# Fitting a nanobody to a DUF7343 domain

A protein surface that mixes oily and charged side chains poses two problems for a binder. The oily groups need covering, yet any charge buried along with them gives up water and needs a partner in return. The site studied here, on a DUF7343 domain-containing protein from Thermoprotei, is such a mixture: aromatic rings and isoleucines lie among lysines on helices and neighboring strands.

Target sequence: MQRLFLNFVAKGKGEIILEEAPLLDDKDKQILEVIRKFGGEVAQTIVVKYTGLPKSTISRKIRKLEKMGYIKVIRKGRINILKIVKEEE

Starting nanobody (VHH) sequence: QVQLQESGGGLVQAGGSLRLSCVASGRISSDSLTVWFRQAPGKERKFVAAIDGEYTQYAESVKGRFTISRDNAKNTVHLQMNSLKPEDTAVYYCHSVDDDTGRRYWGKGTQVTVSS

A model of the two together, with the target as the first chain:
């Protein structure tokens, strides 16, 4: 109950729409920090090696982060470039 | 235990060139990620260039001037720095992540100073 109230209060909304505001987990935050470490823009393949996380995990997290608006995926040839577009608050 | 050692830093006039080397004391796979970072006095460490297998990536501020390369026979990654500018002045660090073991290594850094 307190977790729902915290989400409810954190954005100043008076209604419970908590299931539509997914939280960032530790791996999401790790990926964002790595992109930031590389100047806010970095190849996805580098993120995979730098984090040591499985490719499938990185792929899922990247889709989530883009859908949430934290990053933009830019395709340059066969390489996906990840760019920070929203700072975590 | 693998260690990284940077070399090739020094004092150079603007417009000059330097070649940095990052040598691993033990075997690191040819698919390892190696990254050069640099840190100017009073500033945060910033990305310069990376090599991941044959893929290379550069910070925008160094594109066209710096070239990263790997010599697997010598366990060495090079950073060729041309057309140096005073804003390139920093301590340059190499960092490597061994793809086979996942182990991470840092060098101690090498100073690059570019005078006007």
């Amino acid at each position: 109950m307190q977790r729902l109230f915290l989400n409810f209060v954190a954005k100043g909304k008076g209604e419970i729409i908590l299931e539509e505001a997914p939280l960032l987990d530790d791996k999401d935050k790790q990926i964002l920090e790595v992109i930031r470490k590389f100047g806010g823009e970095v190849a996805q393949t580098i993120v995979v090696k730098y984090t040591g996380l499985p490719k499938s995990t990185i792929s899922r997290k990247i889709r989530k982060l883009e859908k949430m608006g934290y990053i933009k995926v830019i395709r340059k040839g066969r390489i996906n470039i990840l760019k920070i577009v929203k700072e975590e608050e | 235990q693998v260690q990284l050692q940077e070399s090739g830093g020094g004092l150079v006039q603007a417009g000059g060139s330097l070649r940095l080397s990052c040598v691993a004391s033990g075997r690191i796979s040819s698919d390892s990620l190696t990254v050069w970072f640099r840190q100017a006095p009073g500033k945060e460490r910033k990305f310069v260039a990376a090599i991941d297998g044959e893929y290379t990536q550069y910070a925008e501020s160094v594109k066209g001037r710096f070239t990263i390369s790997r010599d697997n026979a010598k366990n060495t990654v090079h950073l060729q720095m041309n057309s140096l500018k005073p804003e390139d002045t920093a301590v340059y660090y190499c960092h490597s992540v061994d793809d086979d073991t996942g182990r991470r290594y840092w060098g101690k850094g090498t100073q690059v100073t570019v005078s006007s």

Residues are numbered sequentially along each chain, not by an antibody scheme. Every structure is a prediction, and every verdict on binding is computed from those structures rather than measured. Each variant is compared with the parent sequence, meaning the best design up to that point.

## V97Q

Val97, in the binder's CDR3, only grazes target Lys49. Where does the V97Q variant land relative to the parent sequence?

Below it in predicted binding, so valine stays. The variant cannot be placed reliably on the target, leaving no new contacts to inspect. A longer, polar side chain may suit this spot poorly, though valine's faint contact explains little.

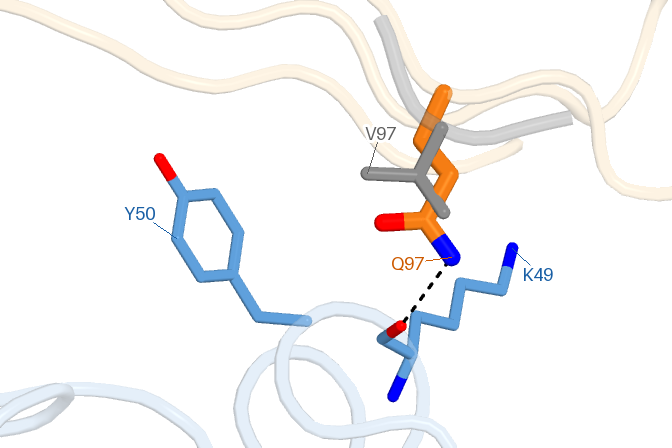
V97Q beside target Lys49 and Tyr50, with the old side chain gray, the new one orange and target residues blue, as in all the close-ups. Each close-up shows one of several predicted models, with close polar atoms joined by dashes; the description keeps to bonds found in a majority of the models.

## L33Q

Binder Leu33, in CDR1, rests against target Ile46, Lys49 and Tyr50. How does predicted affinity respond to L33Q?

It falls steeply, and leucine is kept. No dependable binding geometry emerges. Glutamine is similar in size, but it probably pays for burying a polar amide against a largely hydrocarbon surface.

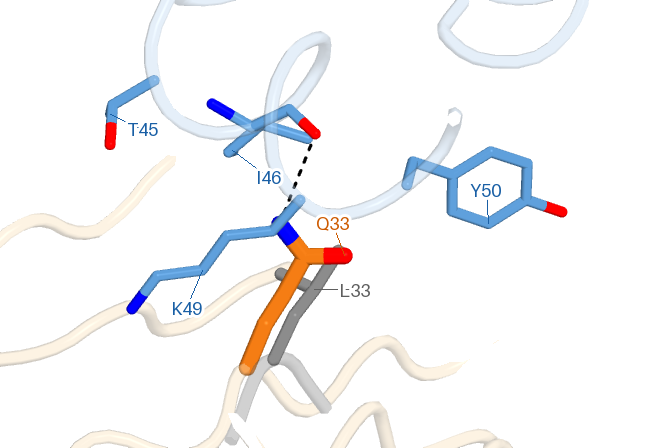
L33Q with target Thr45, Ile46, Lys49 and Tyr50.

## R104K

Arg104, in the binder's CDR3, hydrogen-bonds to the backbone of target Tyr50. Is it true that R104K changes predicted binding very little?

No, predicted binding improves greatly, and this variant becomes the parent sequence. Lys104 keeps the backbone bond and also lies against Tyr50. Binder His95 gains a hydrogen bond to that tyrosine and binder Val97 comes into contact with it, while binder Leu33 loses touch with target Lys49. Lysine retains the positive charge with a smaller tip, which plausibly lets CDR3 close around the tyrosine.

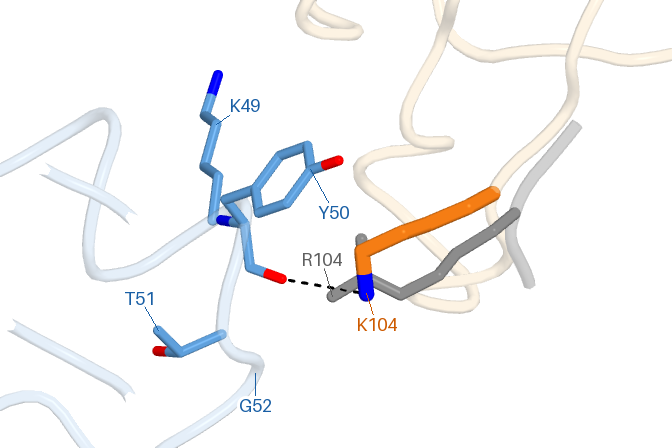
R104K with target Lys49, Tyr50, Thr51 and Gly52.

## L33V, V97Y and K104M

Binder Leu33 now touches target Ile46, while binder Val97 and Lys104 meet target Tyr50, the lysine also bonding to its backbone. Where does a variant with L33V, V97Y and K104M rank?

Far below the parent sequence in predicted binding, and it is dropped. Its placement is uncertain. Valine shortens the reach toward Ile46, tyrosine adds bulk, and methionine lacks lysine's hydrogen-bonding tip. Any of these could be responsible.

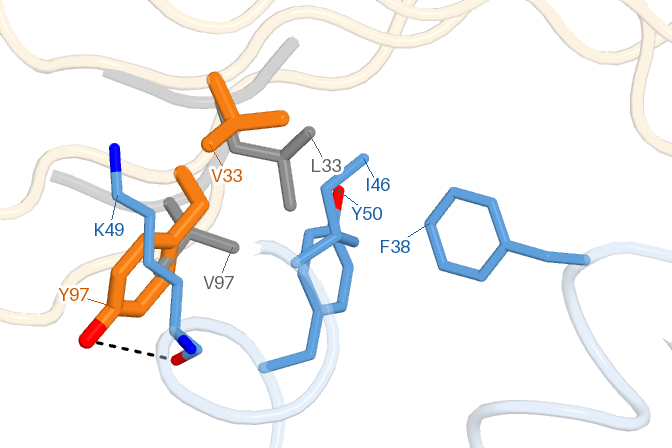
L33V and V97Y with target Phe38, Ile46, Lys49 and Tyr50.

## D31E

Asp31, in the binder's CDR1, makes a backbone hydrogen bond to target Lys49. What happens to predicted affinity with D31E?

It holds steady, and the parent sequence stands. Glu31 makes the same bond. Because that bond uses the binder's main chain, lengthening the side chain probably matters little.

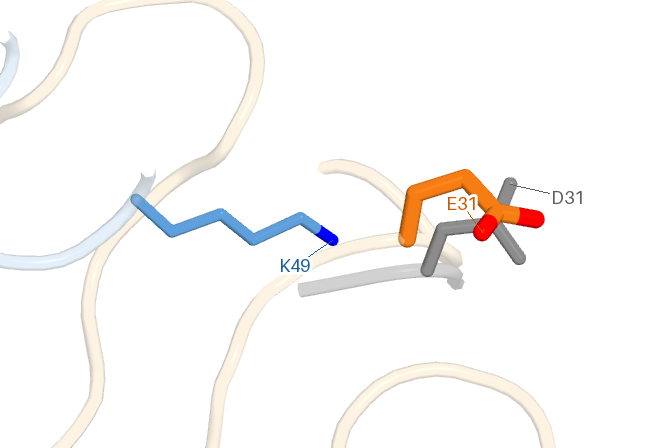
D31E beside target Lys49.

## L33R

Binder Leu33 leans on target Ile46. Does L33R leave predicted binding much as it was?

No, it deteriorates sharply, so leucine remains. The prediction finds no convincing arrangement for the complex. Arginine would bring a long, charged group to a hydrophobic contact near the positive target Lys49. Together with the glutamine result, this suggests that the position needs a nonpolar side chain.

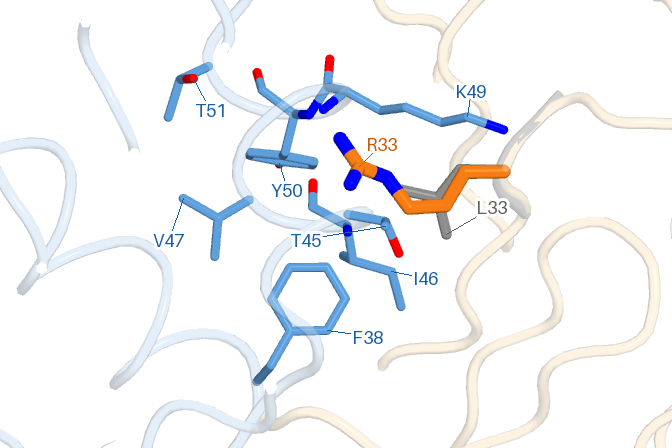
L33R laid onto the parent sequence's pose, with target residues including Phe38, Ile46, Lys49 and Tyr50.

## A50L

Ala50, in the binder's CDR2, just brushes target Phe38 and Ile46. Where does A50L land against the parent sequence?

Above it in predicted binding, and the substitution is carried forward. Leu50 sits firmly against both target residues. It likely fills space that alanine's methyl group leaves open, burying more oily surface without introducing a polar group.

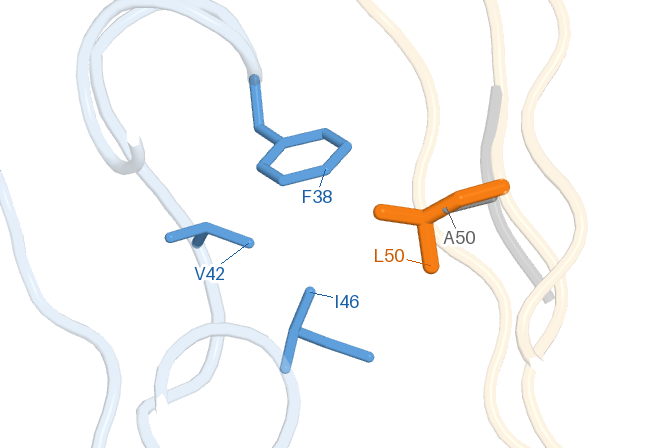
A50L with target Phe38, Val42 and Ile46.

## Y55P

Tyr55, in the binder's CDR2, lies across target Ala43, Ile46 and Ile79. How does Y55P affect predicted affinity?

It falls, and tyrosine is retained. Pro55 has no lasting contact with the target, and a hydrogen bond gained between binder Gln57 and the backbone of target Ala43 does not make up the difference. Proline probably cannot reach the hydrophobic surface, and its rigid ring may also distort the loop.

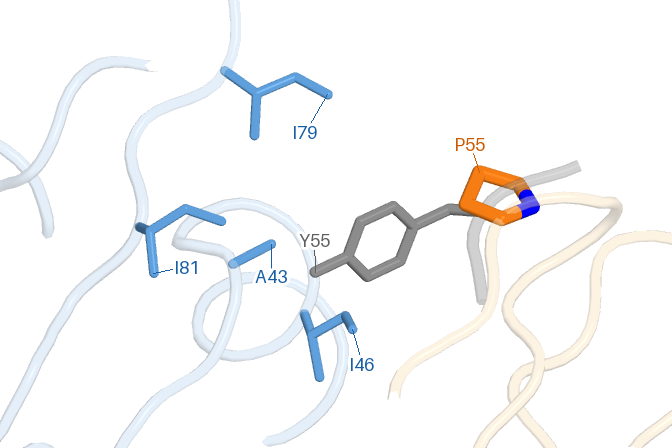
Y55P with target Ala43, Ile46, Ile79 and Ile81.

## V35K

Binder Val35 sits against target Phe38. Is predicted binding largely indifferent to V35K?

No, it weakens greatly, and valine stays. The variant has no trustworthy docked structure. Lysine can pair with an aromatic ring, but here it probably forces a long, charged side chain into a space suited to a small hydrophobic one.

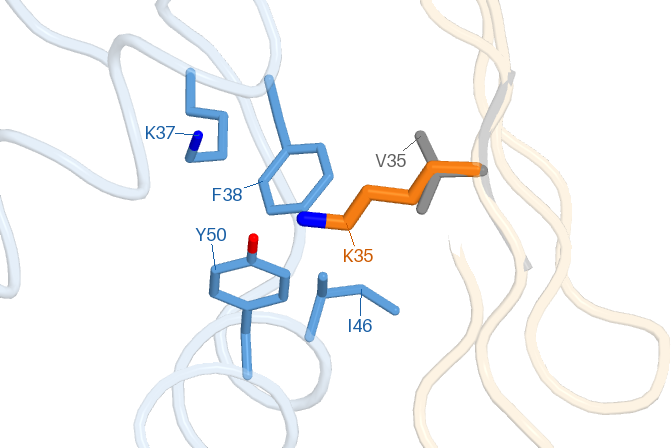
V35K laid onto the parent sequence's pose, with target Lys37, Phe38, Ile46 and Tyr50.

## E54G

Glu54, in the binder's CDR2, makes no consistent contact with the target. Where does E54G rank?

On par with the parent sequence in predicted binding, so it is not adopted here. Gly54 also stays clear of the target. The acidic side chain apparently contributes little, and the loop seems to tolerate glycine's flexibility.

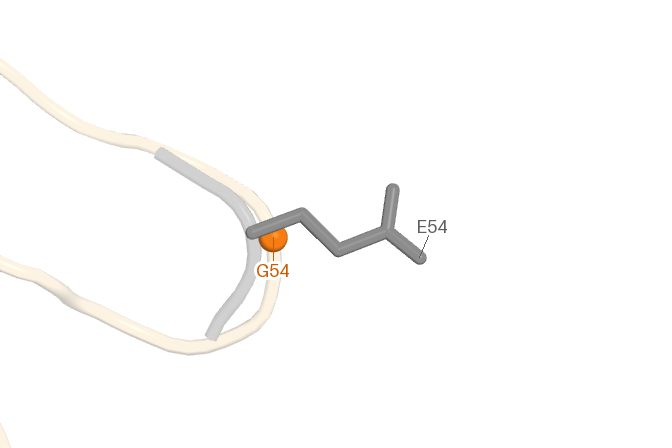
E54G, with no target residue near enough to be drawn.

## D52Y

Asp52, in the binder's CDR2, touches target Ile46 and Lys49 and forms a salt bridge with the lysine. What does D52Y do to predicted affinity?

It stays about level, and aspartate is kept. Tyr52 touches both residues but loses the salt bridge, while binder Leu33 regains contact with Lys49. Nonpolar contact with the lysine's hydrocarbon stem may offset the lost charge pairing, so the bridge appears replaceable.

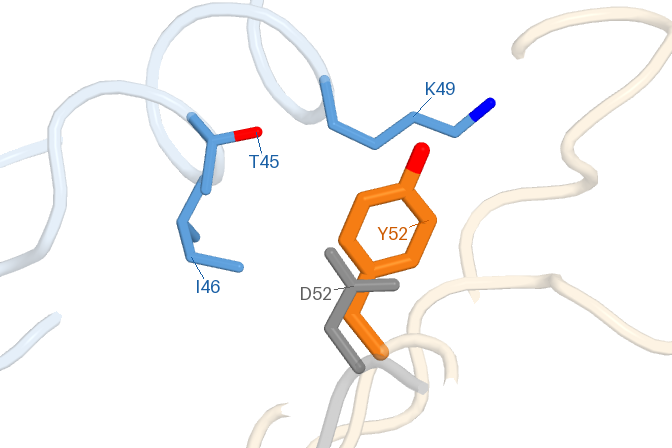
D52Y with target Thr45, Ile46 and Lys49.

## L50V, D52Q and K104L

Binder Leu50 covers target Phe38 and Ile46, binder Asp52 meets target Ile46 and pairs with Lys49, and binder Lys104 holds target Tyr50. Do L50V, D52Q and K104L together make little difference to predicted binding?

On the contrary, it deteriorates badly, and the variant is set aside. No reliable complex is predicted. Since tyrosine is tolerated at binder position 52, the lost salt bridge alone is an unlikely cause. The shorter Val50 and the loss of the Lys104 amino group are plausible ones, but neither is tested separately.

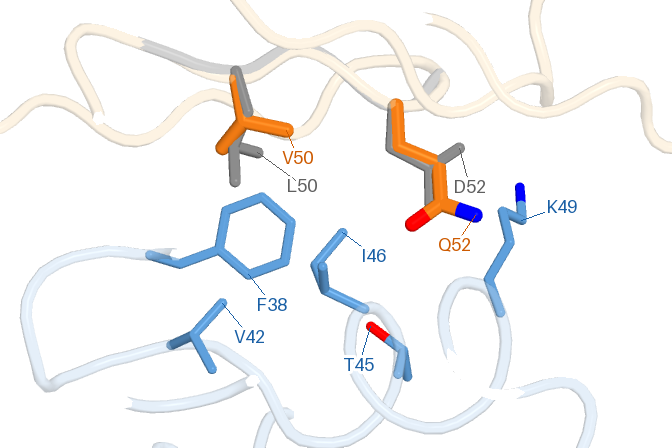
D52Q and L50V laid onto the parent sequence's pose, with target residues including Phe38, Ile46 and Lys49.

## D31N, E54G and Y55L

Binder Asp31 bonds through its backbone to target Lys49, binder Glu54 stays off the target, and binder Tyr55 spans target Ala43, Ile46 and Ile79. Where does the variant combining D31N, E54G and Y55L land?

Above the parent sequence in predicted binding, and all three substitutions are carried forward. Asn31 keeps the backbone bond, Gly54 remains out of contact, and Leu55 touches only Ile46. Binder Gln57 trades a hydrogen bond to the backbone of target Glu41 for one to that of Ala43.

Leucine, unlike proline, preserves the Ile46 contact, which may be the important one at binder position 55. Still, the contacts do not clearly explain the gain. E54G alone is about neutral on the preceding parent sequence, and the other two substitutions are never isolated, so none can be credited individually.

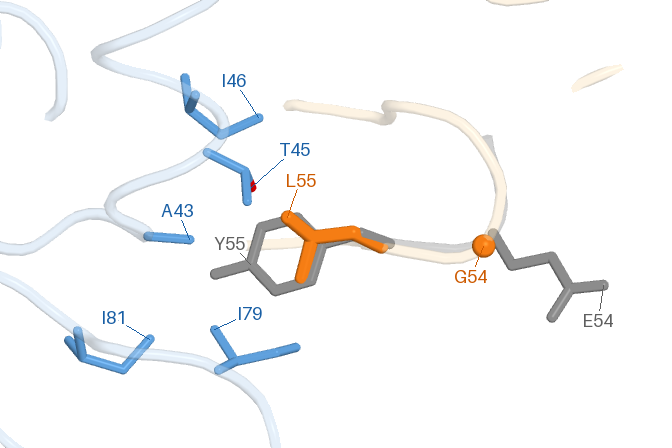
Y55L and E54G with target residues including Ala43, Ile46 and Ile79.

## N31W, D52W and K104D

Binder Asn31 and Asp52 both engage target Lys49, the aspartate also touching Ile46, while binder Lys104 holds target Tyr50. How does predicted affinity change with N31W, D52W and K104D?

It drops heavily, and none is kept. The binding geometry is unresolved. Two tryptophans may crowd Lys49, and aspartate both shortens binder position 104 and reverses its charge, but these effects cannot be separated.

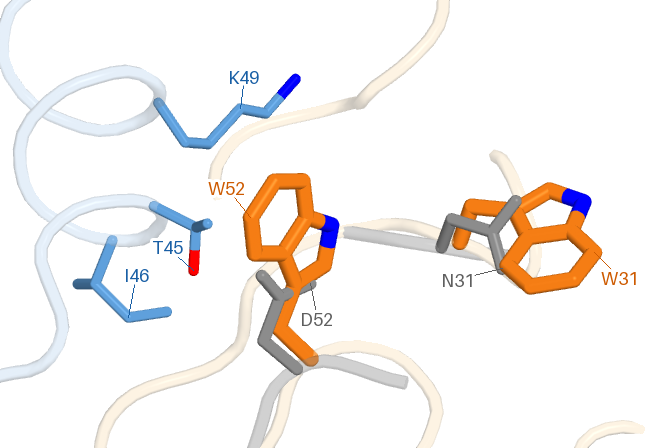
D52W and N31W with target Thr45, Ile46 and Lys49.

## H95D

His95, in the binder's CDR3, lies against target Tyr50 and hydrogen-bonds to it. Is it true that H95D hardly alters predicted binding?

No, it worsens greatly, so histidine stays. Asp95 scarcely reaches the tyrosine and the hydrogen bond disappears. Binder Leu33 picks up contacts with target Lys49 and Tyr50, without rescuing the variant. Histidine's ring probably supplies a combination of flat surface and hydrogen bonding that a short carboxylate cannot match.

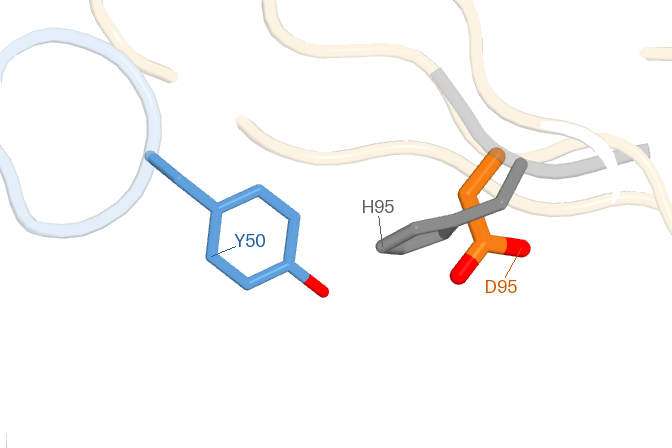
H95D beside target Tyr50.

## L50W, L55N and V97P

Binder Leu50 contacts target Phe38 and Ile46, binder Leu55 contacts target Ile46, and binder Val97 contacts target Tyr50. Where does a variant with L50W, L55N and V97P rank?

Far below the parent sequence in predicted binding, and it is discarded. It has no credible placement on the target. Tryptophan may overfill the space leucine occupies, asparagine puts a polar group beside Ile46, and proline may bend CDR3. Their individual shares are unknown.

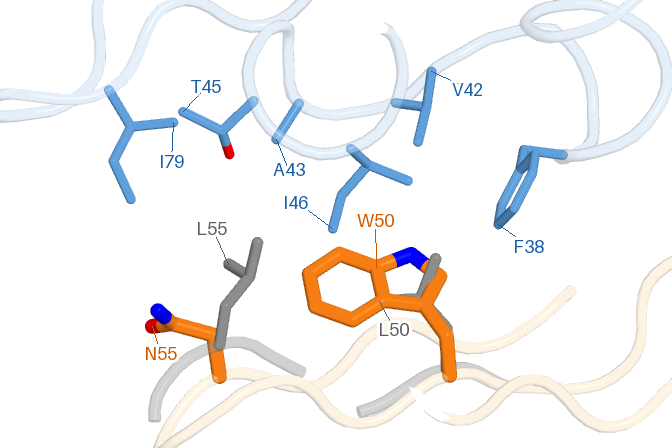
L50W and L55N with target residues including Phe38, Ala43, Ile46 and Ile79.

## The resulting design

The best design overall carries D31N, A50L, E54G, Y55L and R104K. Its modelled interface is confident, and its predicted binding is far better than that of the starting nanobody.

Final sequence: QVQLQESGGGLVQAGGSLRLSCVASGRISSNSLTVWFRQAPGKERKFVALIDGGLTQYAESVKGRFTISRDNAKNTVHLQMNSLKPEDTAVYYCHSVDDDTGRKYWGKGTQVTVSS

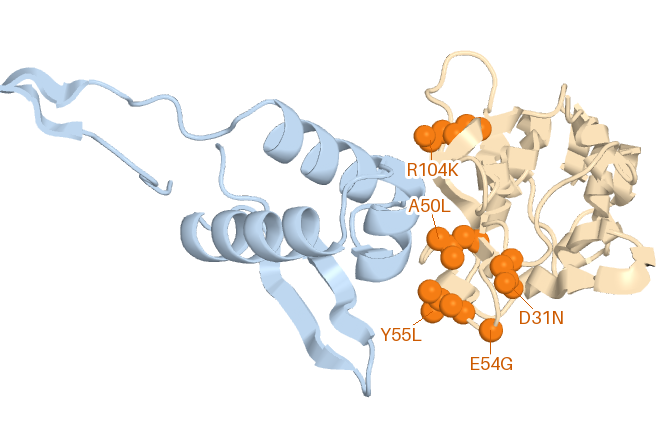
The whole final complex, with the target pale blue, the binder pale orange and side chains that differ from the start shown as orange spheres.

## What does this target want from a binder?

The predictions favor hydrophobic cover for target Phe38 and Ile46. Binder Val35, Phe37 and Phe47 surround the phenylalanine, Leu33 and Leu55 meet the isoleucine, and Leu50 bridges the two better than alanine does.

At target Tyr50, they favor close contact combined with hydrogen bonding. Binder His95 supplies both, Val97 adds a small nonpolar surface, and lysine does much better than arginine at position 104.

The polar contacts around target Lys49 look more forgiving. Binder Asp52 and Asp99 form salt bridges with it in the final model, but tyrosine serves about as well at 52, and the backbone bond from binder position 31 survives with aspartate, glutamate or asparagine. Binder Gln57 adds a bond to the target backbone, though it is never varied, and position 54 needs no side chain.

The predictions argue against polar or charged residues at binder positions 33 and 35, proline at 55, aspartate at 95 and glutamine at 97. They also counsel caution in replacing Lys104 with a nonpolar or acidic residue, although that evidence comes only from variants with several substitutions.